Researcher: The target is glutaredoxin from a Halobacteriovoraceae bacterium.

Target sequence: MKIELYYYDQCPFCQIVLRTIKMLHLENKIELKNTLKNPEYRDHHIKITKRSTVPCLYIDGNPLFESADISKWLEDHAEKIRSENGN

Starting minibinder: GKAKRIFERRLREASKKDPEFGKSAERRIKEQGVDRFFELVGEDDENAEIIASNMIAHLRIEYKQQ

The predicted pose of the binder on its target:
């Protein structure tokens, strides 16, 4: 399962998700794609979803918006995500 | 709560200085559920200033990038 978070640090909704990731110990399982530091990530996100809205969690390429929904999804799947080895 | 009141005051002040930013911010507040965010934050008076300032910065970043 490939999990990517599109975010930037000043976004309060993104900070909710980043805190959830840390509390669930998922830092090494989720690719963090900062859209301000790397504008190519913003361009890609807009191309796929027609929206610049962050945070957005891509789950095997499928976008999930809304910080509360993202945090809920991460909480519900945390054990499975942690058990999935990068090998 | 306190964070929302500080945010609304600062948004009014910023919108008076830059009406186009104010229009962009009002649209994004509806689109992104900013009122719901402040409801969920609740009464965190200790961090109210930081929370409000981050939301203003977020809206300015979104305005700048369009």
């Amino acid at each position: 399962m490939k999990i990517e978070l599109y975010y930037y640090d000043q976004c309060p909704f993104c900070q909710i998700v980043l805190r959830t990731i840390k509390m669930l110990h998922l830092e090494n399982k989720i690719e963090l794609k900062n859209t301000l530091k790397n504008p190519e990530y913003r361009d890609h996100h807009i191309k796929i979803t027609k929206r610049s809205t962050v945070p957005c969690l891509y789950i095997d390429g499928n976008p999930l918006f809304e910080s509360a929904d993202i945090s809920k999804w991460l909480e519900d799947h945390a054990e499975k995500i942690r058990s999935e080895n990068g090998n | 709560g306190k964070a929302k009141r500080i945010f609304e005051r600062r948004l009014r002040e910023a919108s008076k200085k830059d009406p186009e930013f104010g229009k962009s911010a009002e649209r994004r507040i509806k689109e992104q559920g900013v009122d719901r965010f402040f409801e969920l934050v609740g009464e965190d008076d200790e961090n109210a200033e930081i929370i409000a300032s981050n939301m203003i910065a977020h809206l300015r970043i979104e305005y700048k990038q369009q």

Modeller: All structures and binding effects here are model predictions, not experimental findings.

Researcher: Does Q32N give the target a stronger partner than the starting design?

Modeller: No, a weaker one is predicted. Q32, in the binder's second helix, only grazes target F13, yet with asparagine the binder has no reliable pose. The amide sits one carbon closer to the backbone, so reach may matter, though such a faint contact explains little.

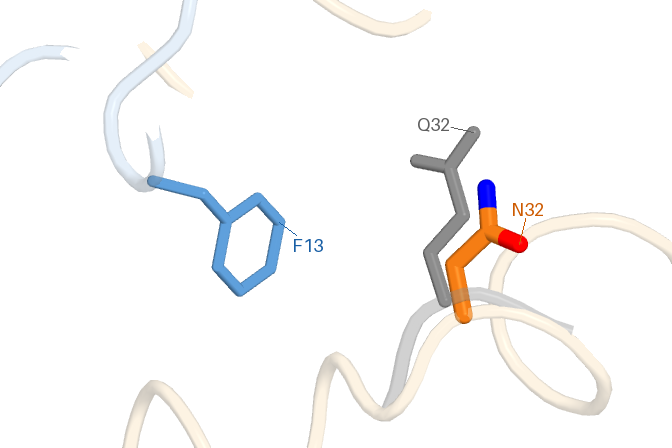
Q32N laid onto the starting pose near target F13, with the old side chain gray, the new one orange and target residues blue. Here and below, any dashes link polar atoms that lie close in one sampled model; some don't hold up in repeat predictions, and the text doesn't count them.

Researcher: Does H58F make the binder stickier?

Modeller: Yes, far stickier in the prediction. In the binder's fourth helix, H58 hydrogen-bonds to target Y8 and rests against C11 and P12. Phenylalanine gives up that bond but packs against all three, plus target F13. This largely nonpolar patch seems to value a hydrophobic ring above the hydrogen bond. H58F becomes the baseline.

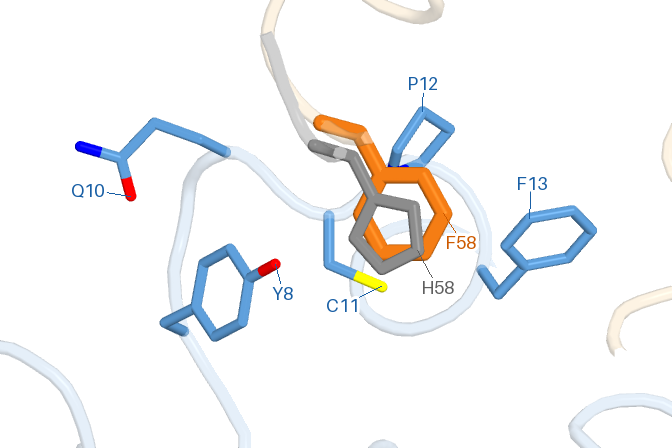
H58F with target Y8, Q10, C11, P12 and F13.

Researcher: With V34M, does binding drop?

Modeller: Yes, predicted binding drops sharply. V34, in the binder's third helix, sits against target F13, whereas methionine hardly reaches the ring despite being longer. A flexible chain may be a poor substitute for valine's compact, branched shape.

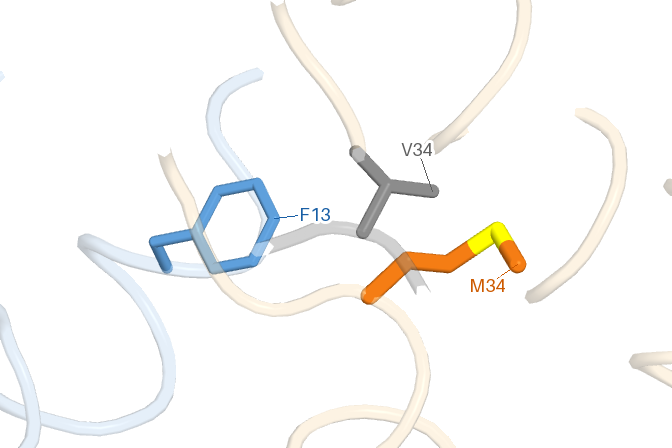
V34M beside target F13.

Researcher: Does Q65S compromise recognition of the target?

Modeller: Yes, modelled recognition suffers. Q65, near the end of the binder's fourth helix, lies against target R42 and hydrogen-bonds to it through its own backbone. Serine keeps the bond but loses the packing, probably because it is too short to lie along the arginine.

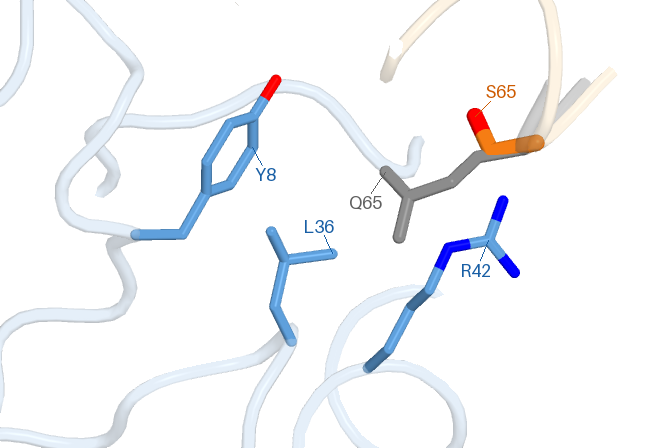
Q65S with target Y8, L36 and R42.

Researcher: Is V34A a stronger partner than the baseline?

Modeller: No, it is predicted to be much weaker. Alanine lacks valine's two methyl branches and only brushes target F13. With both a smaller and a longer side chain losing that contact, the position appears to need a particular fit.

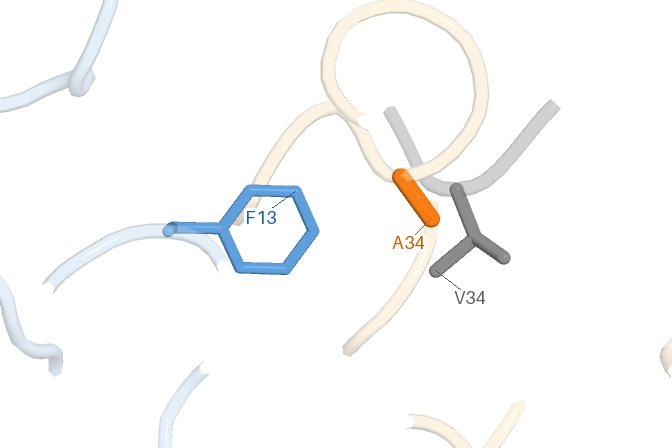
V34A beside target F13.

Researcher: Does V34L make it stickier?

Modeller: No, less sticky by prediction, though the loss is smaller than with methionine or alanine. Leucine still packs against target F13, but the pose shifts, and binder M55 and F58 both lose their hold on that ring. The extra bulk seems to preserve one contact at the expense of others.

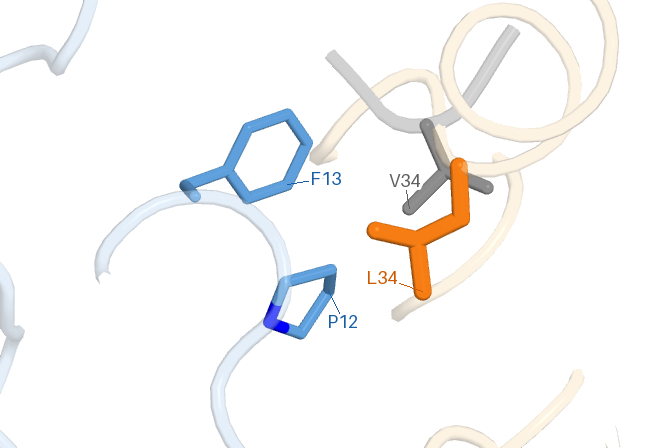
V34L with target P12 and F13.

Researcher: How about Q65Y: does binding fall?

Modeller: Yes, computed binding falls. Tyrosine packs against target R42 and adds L36, but the backbone hydrogen bond to R42 disappears. Serine keeps only the bond and tyrosine only the packing, which suggests glutamine does better by allowing both.

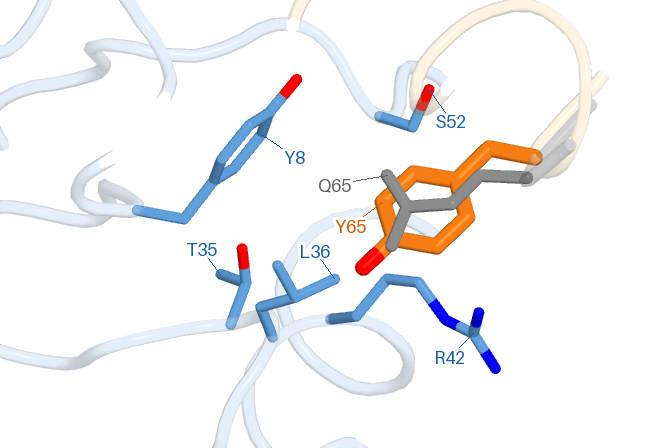
Q65Y with target Y8, T35, L36, R42 and S52.

Researcher: Does E31Y+G33S+I61N+Q65Y impair recognition?

Modeller: Yes, severely in the prediction, and no dependable pose remains. In the baseline, binder E31 in the second helix and G33 in the following loop just skim target E66 and F13, respectively. Binder I61, in the fourth helix, packs against target Y8, Q10 and L36, so a polar asparagine there is a plausible problem. But Q65Y is already unfavorable alone, and the blame cannot be assigned to one edit.

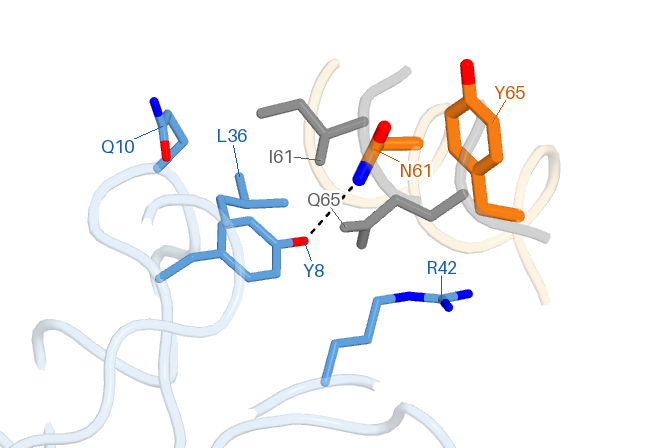
I61N and Q65Y with target Y8, Q10, L36 and R42.

Researcher: Does R28Y give the target a stronger partner?

Modeller: No, a far weaker one is expected. R28, in the binder's second helix, has only a glancing contact with target T53, and tyrosine has no lasting contact at all. Nearby binder Q32, which packs against target F13 in the baseline, loses that contact too. The bulky ring may disturb this stretch of helix, but the contacts hardly explain so large a loss.

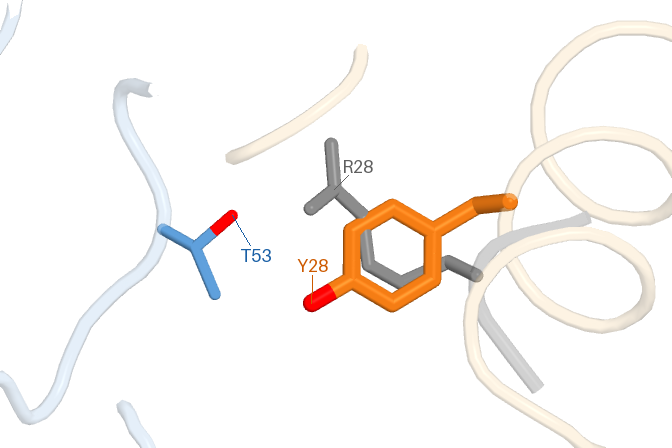
R28Y near target T53.

Researcher: Is the binder stickier with E62D?

Modeller: No, much less sticky in the model. E62, in the binder's fourth helix, hydrogen-bonds to target Y8, while aspartate scarcely touches it. The charge is the same, so the likely cause is reach: one carbon less leaves the carboxylate short of the tyrosine.

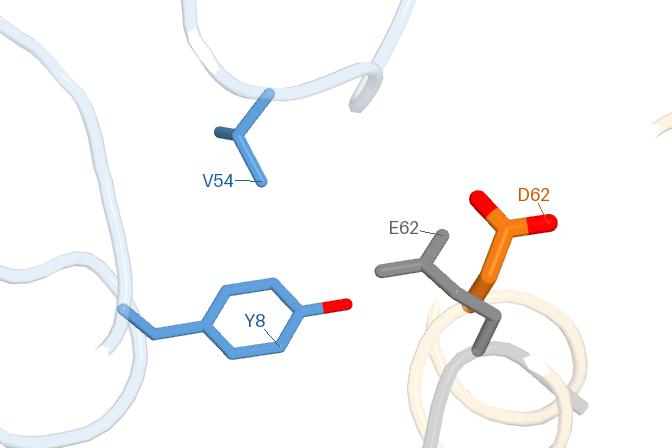
E62D with target Y8 and V54.

Researcher: Does binding drop with I61M?

Modeller: Yes, the predicted drop is steep. Isoleucine fits against target Y8, Q10 and L36, but with methionine the binder's placement becomes uncertain. Both are hydrophobic and similar in size, so isoleucine's stiffer, branched shape is probably what suits this surface.

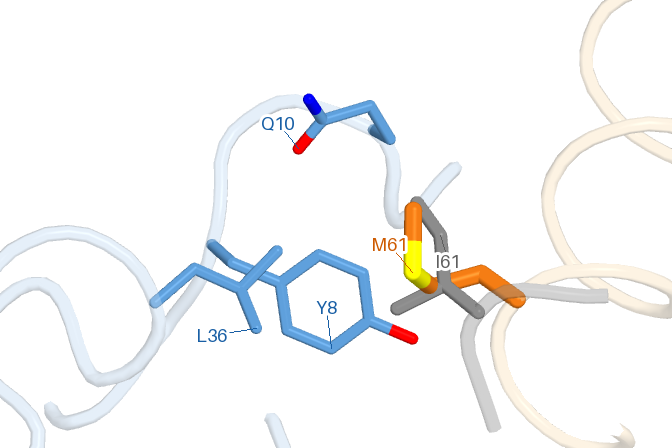
I61M with target Y8, Q10 and L36.

Researcher: Does I61V compromise recognition?

Modeller: Yes, predicted recognition weakens, though less than with methionine. Valine retains the branching and the contacts with target Y8 and L36, but loses Q10. Isoleucine's extra carbon apparently lets it cover the whole patch.

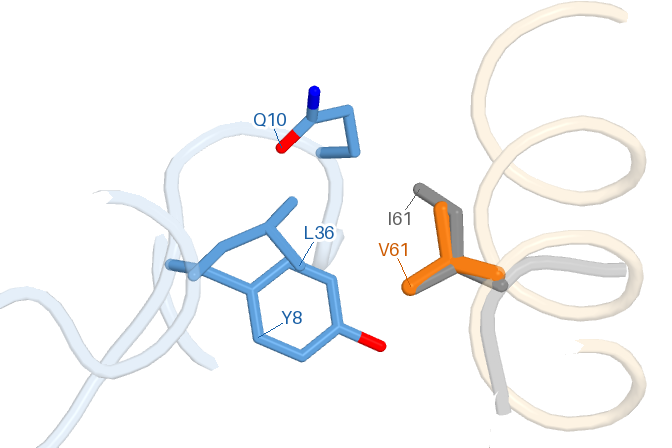
I61V with target Y8, Q10 and L36.

Researcher: Would F58K be a stronger partner than the baseline?

Modeller: No, the prediction makes it far weaker. The ring that covers target Y8, C11, P12 and F13 is gone, and no convincing pose emerges. Lysine lacks a flat face, and burying its charge against these residues would likely be costly.

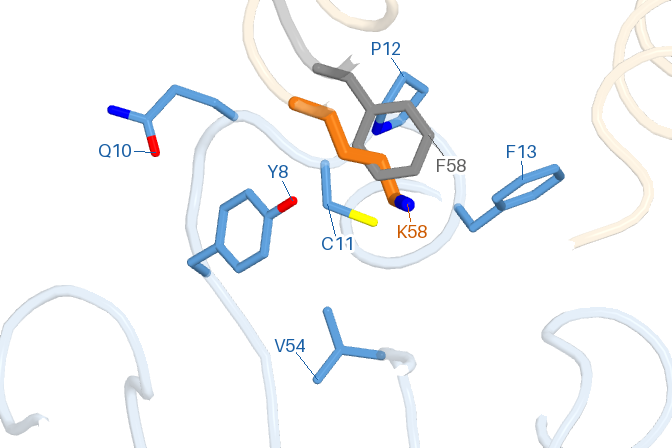
F58K with target Y8, Q10, C11, P12, F13 and V54.

Researcher: Does N54A make the binder stickier?

Modeller: Yes, it is predicted to be stickier. Position 54, in the binder's fourth helix, only brushes target Q10 and P12 with either side chain, so the contacts don't explain the gain. Alanine may help by stabilizing the helix or by removing a polar group from the interface's edge. N54A joins H58F in the baseline.

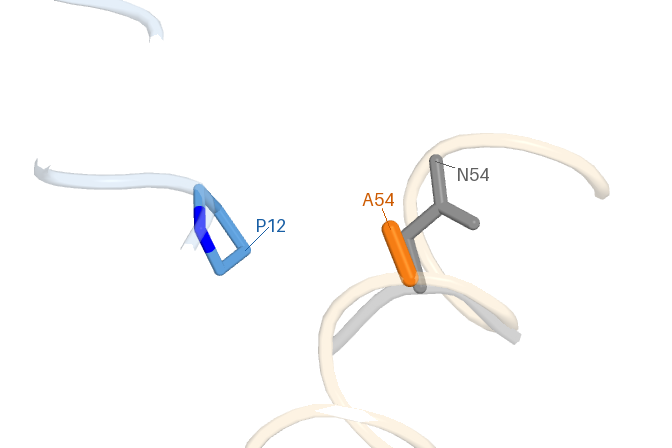
N54A near target P12.

Researcher: With F37V, does binding decline?

Modeller: Yes, modelled binding declines sharply. F37, in the binder's third helix, packs against target P12, F13 and I16. Valine touches the same residues, but the pose moves. Binder L40 gains target F13 and I16, and binder A54 gains P12. Meanwhile, binder Q32 and M55 lose F13, and Q32 loses its hydrogen bond to the backbone of target V54. The large ring seems to set a spacing that those contacts depend on.

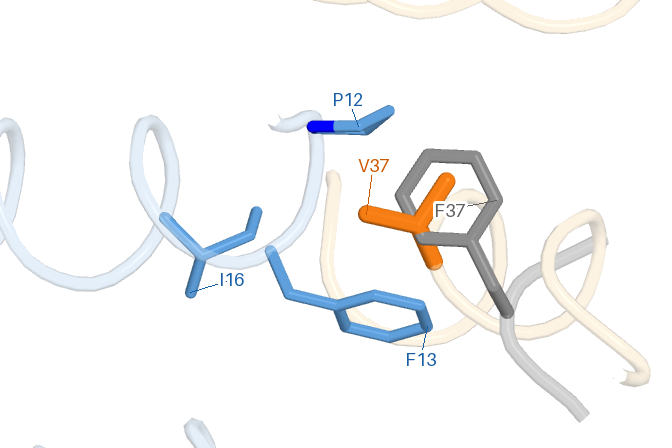
F37V with target P12, F13 and I16.

Researcher: Does E39K+I50E+F58H+R60Y compromise recognition?

Modeller: Yes, computed recognition is much poorer. Binder position 39, in the third helix, and positions 50 and 60, in the fourth, have no consistent target contact before or after. Histidine at 58 regains the hydrogen bond to target Y8 and touches C11, P12 and F13, while binder Q32 loses its bond to the backbone of target V54. Undoing H58F is a likely contributor, given that edit's effect alone, but the others could matter through the binder's fold or charge.

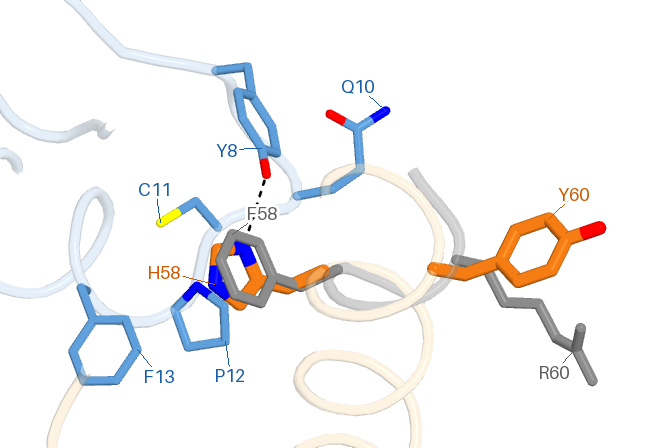
F58H and R60Y with target Y8, Q10, C11, P12 and F13.

Researcher: Does R12K+R28I+Q32R+G33N give the target a stronger partner than the baseline?

Modeller: Yes, a stronger one is predicted. Like glutamine, arginine at binder position 32 packs against target F13 and hydrogen-bonds to the backbone of target V54, which fits a need for a long side chain with a polar tip. Position 12, in the binder's first helix, has no regular target contact either way. Binder I28 and N33 lose the faint contacts with target T53 and F13, respectively, and binder V34 stops packing against F13. No new contact explains the gain, and no single edit can take the credit. All four are carried forward.

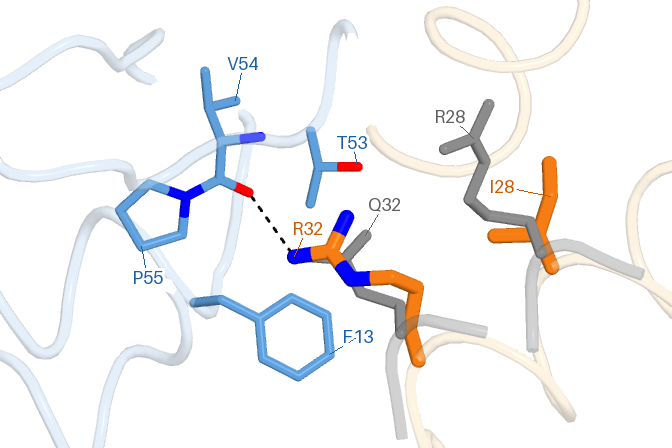
Q32R and R28I with target F13, T53, V54 and P55.

Researcher: Which design is best overall?

Modeller: That last one, carrying R12K+R28I+Q32R+G33N+N54A+H58F. It is predicted to bind far better than the starting design, and its interface is modelled with confidence.

Final sequence: GKAKRIFERRLKEASKKDPEFGKSAERIIKERNVDRFFELVGEDDENAEIIASAMIAFLRIEYKQQ

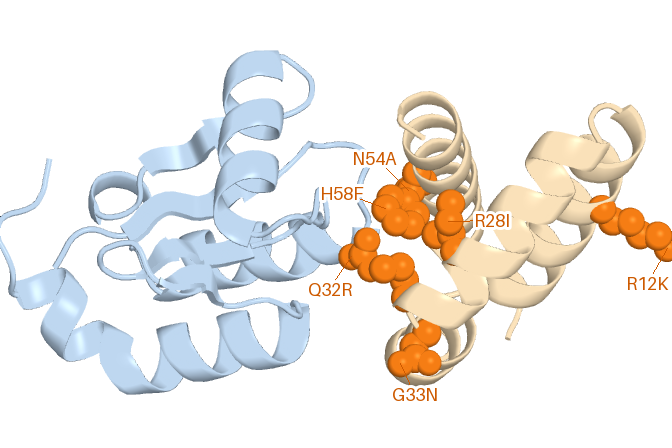
The whole final complex, with the target pale blue, the binder pale orange and side chains that differ from the start as orange spheres.

Researcher: What does this target want from a binder?

Modeller: The predictions favor close hydrophobic cover of target Y8, C11, P12, F13 and I16. On the binder, that means phenylalanine at 58 and 37, with M55 against target P12 and F13. Binder position 61 does best with a branched side chain long enough to span target Y8, Q10 and L36, as isoleucine is.

Around that core, they favor polar side chains with enough reach. Binder E62 bonds to target Y8, binder Q65 both bonds to and packs against target R42, and arginine or glutamine at binder position 32 links target F13 to the backbone of V54. Alanine is preferred to asparagine at binder position 54. Valine is the best residue tried at 34, although its contact with target F13 is absent from the final design.

The predictions argue against shortening those polar side chains, putting a charge at binder position 58, shrinking F37, replacing V34 or I61 with methionine, and placing tyrosine at 28 or 65. Even a substitute that touches the same target residues can be unfavorable if the rest of the binder shifts to accommodate it.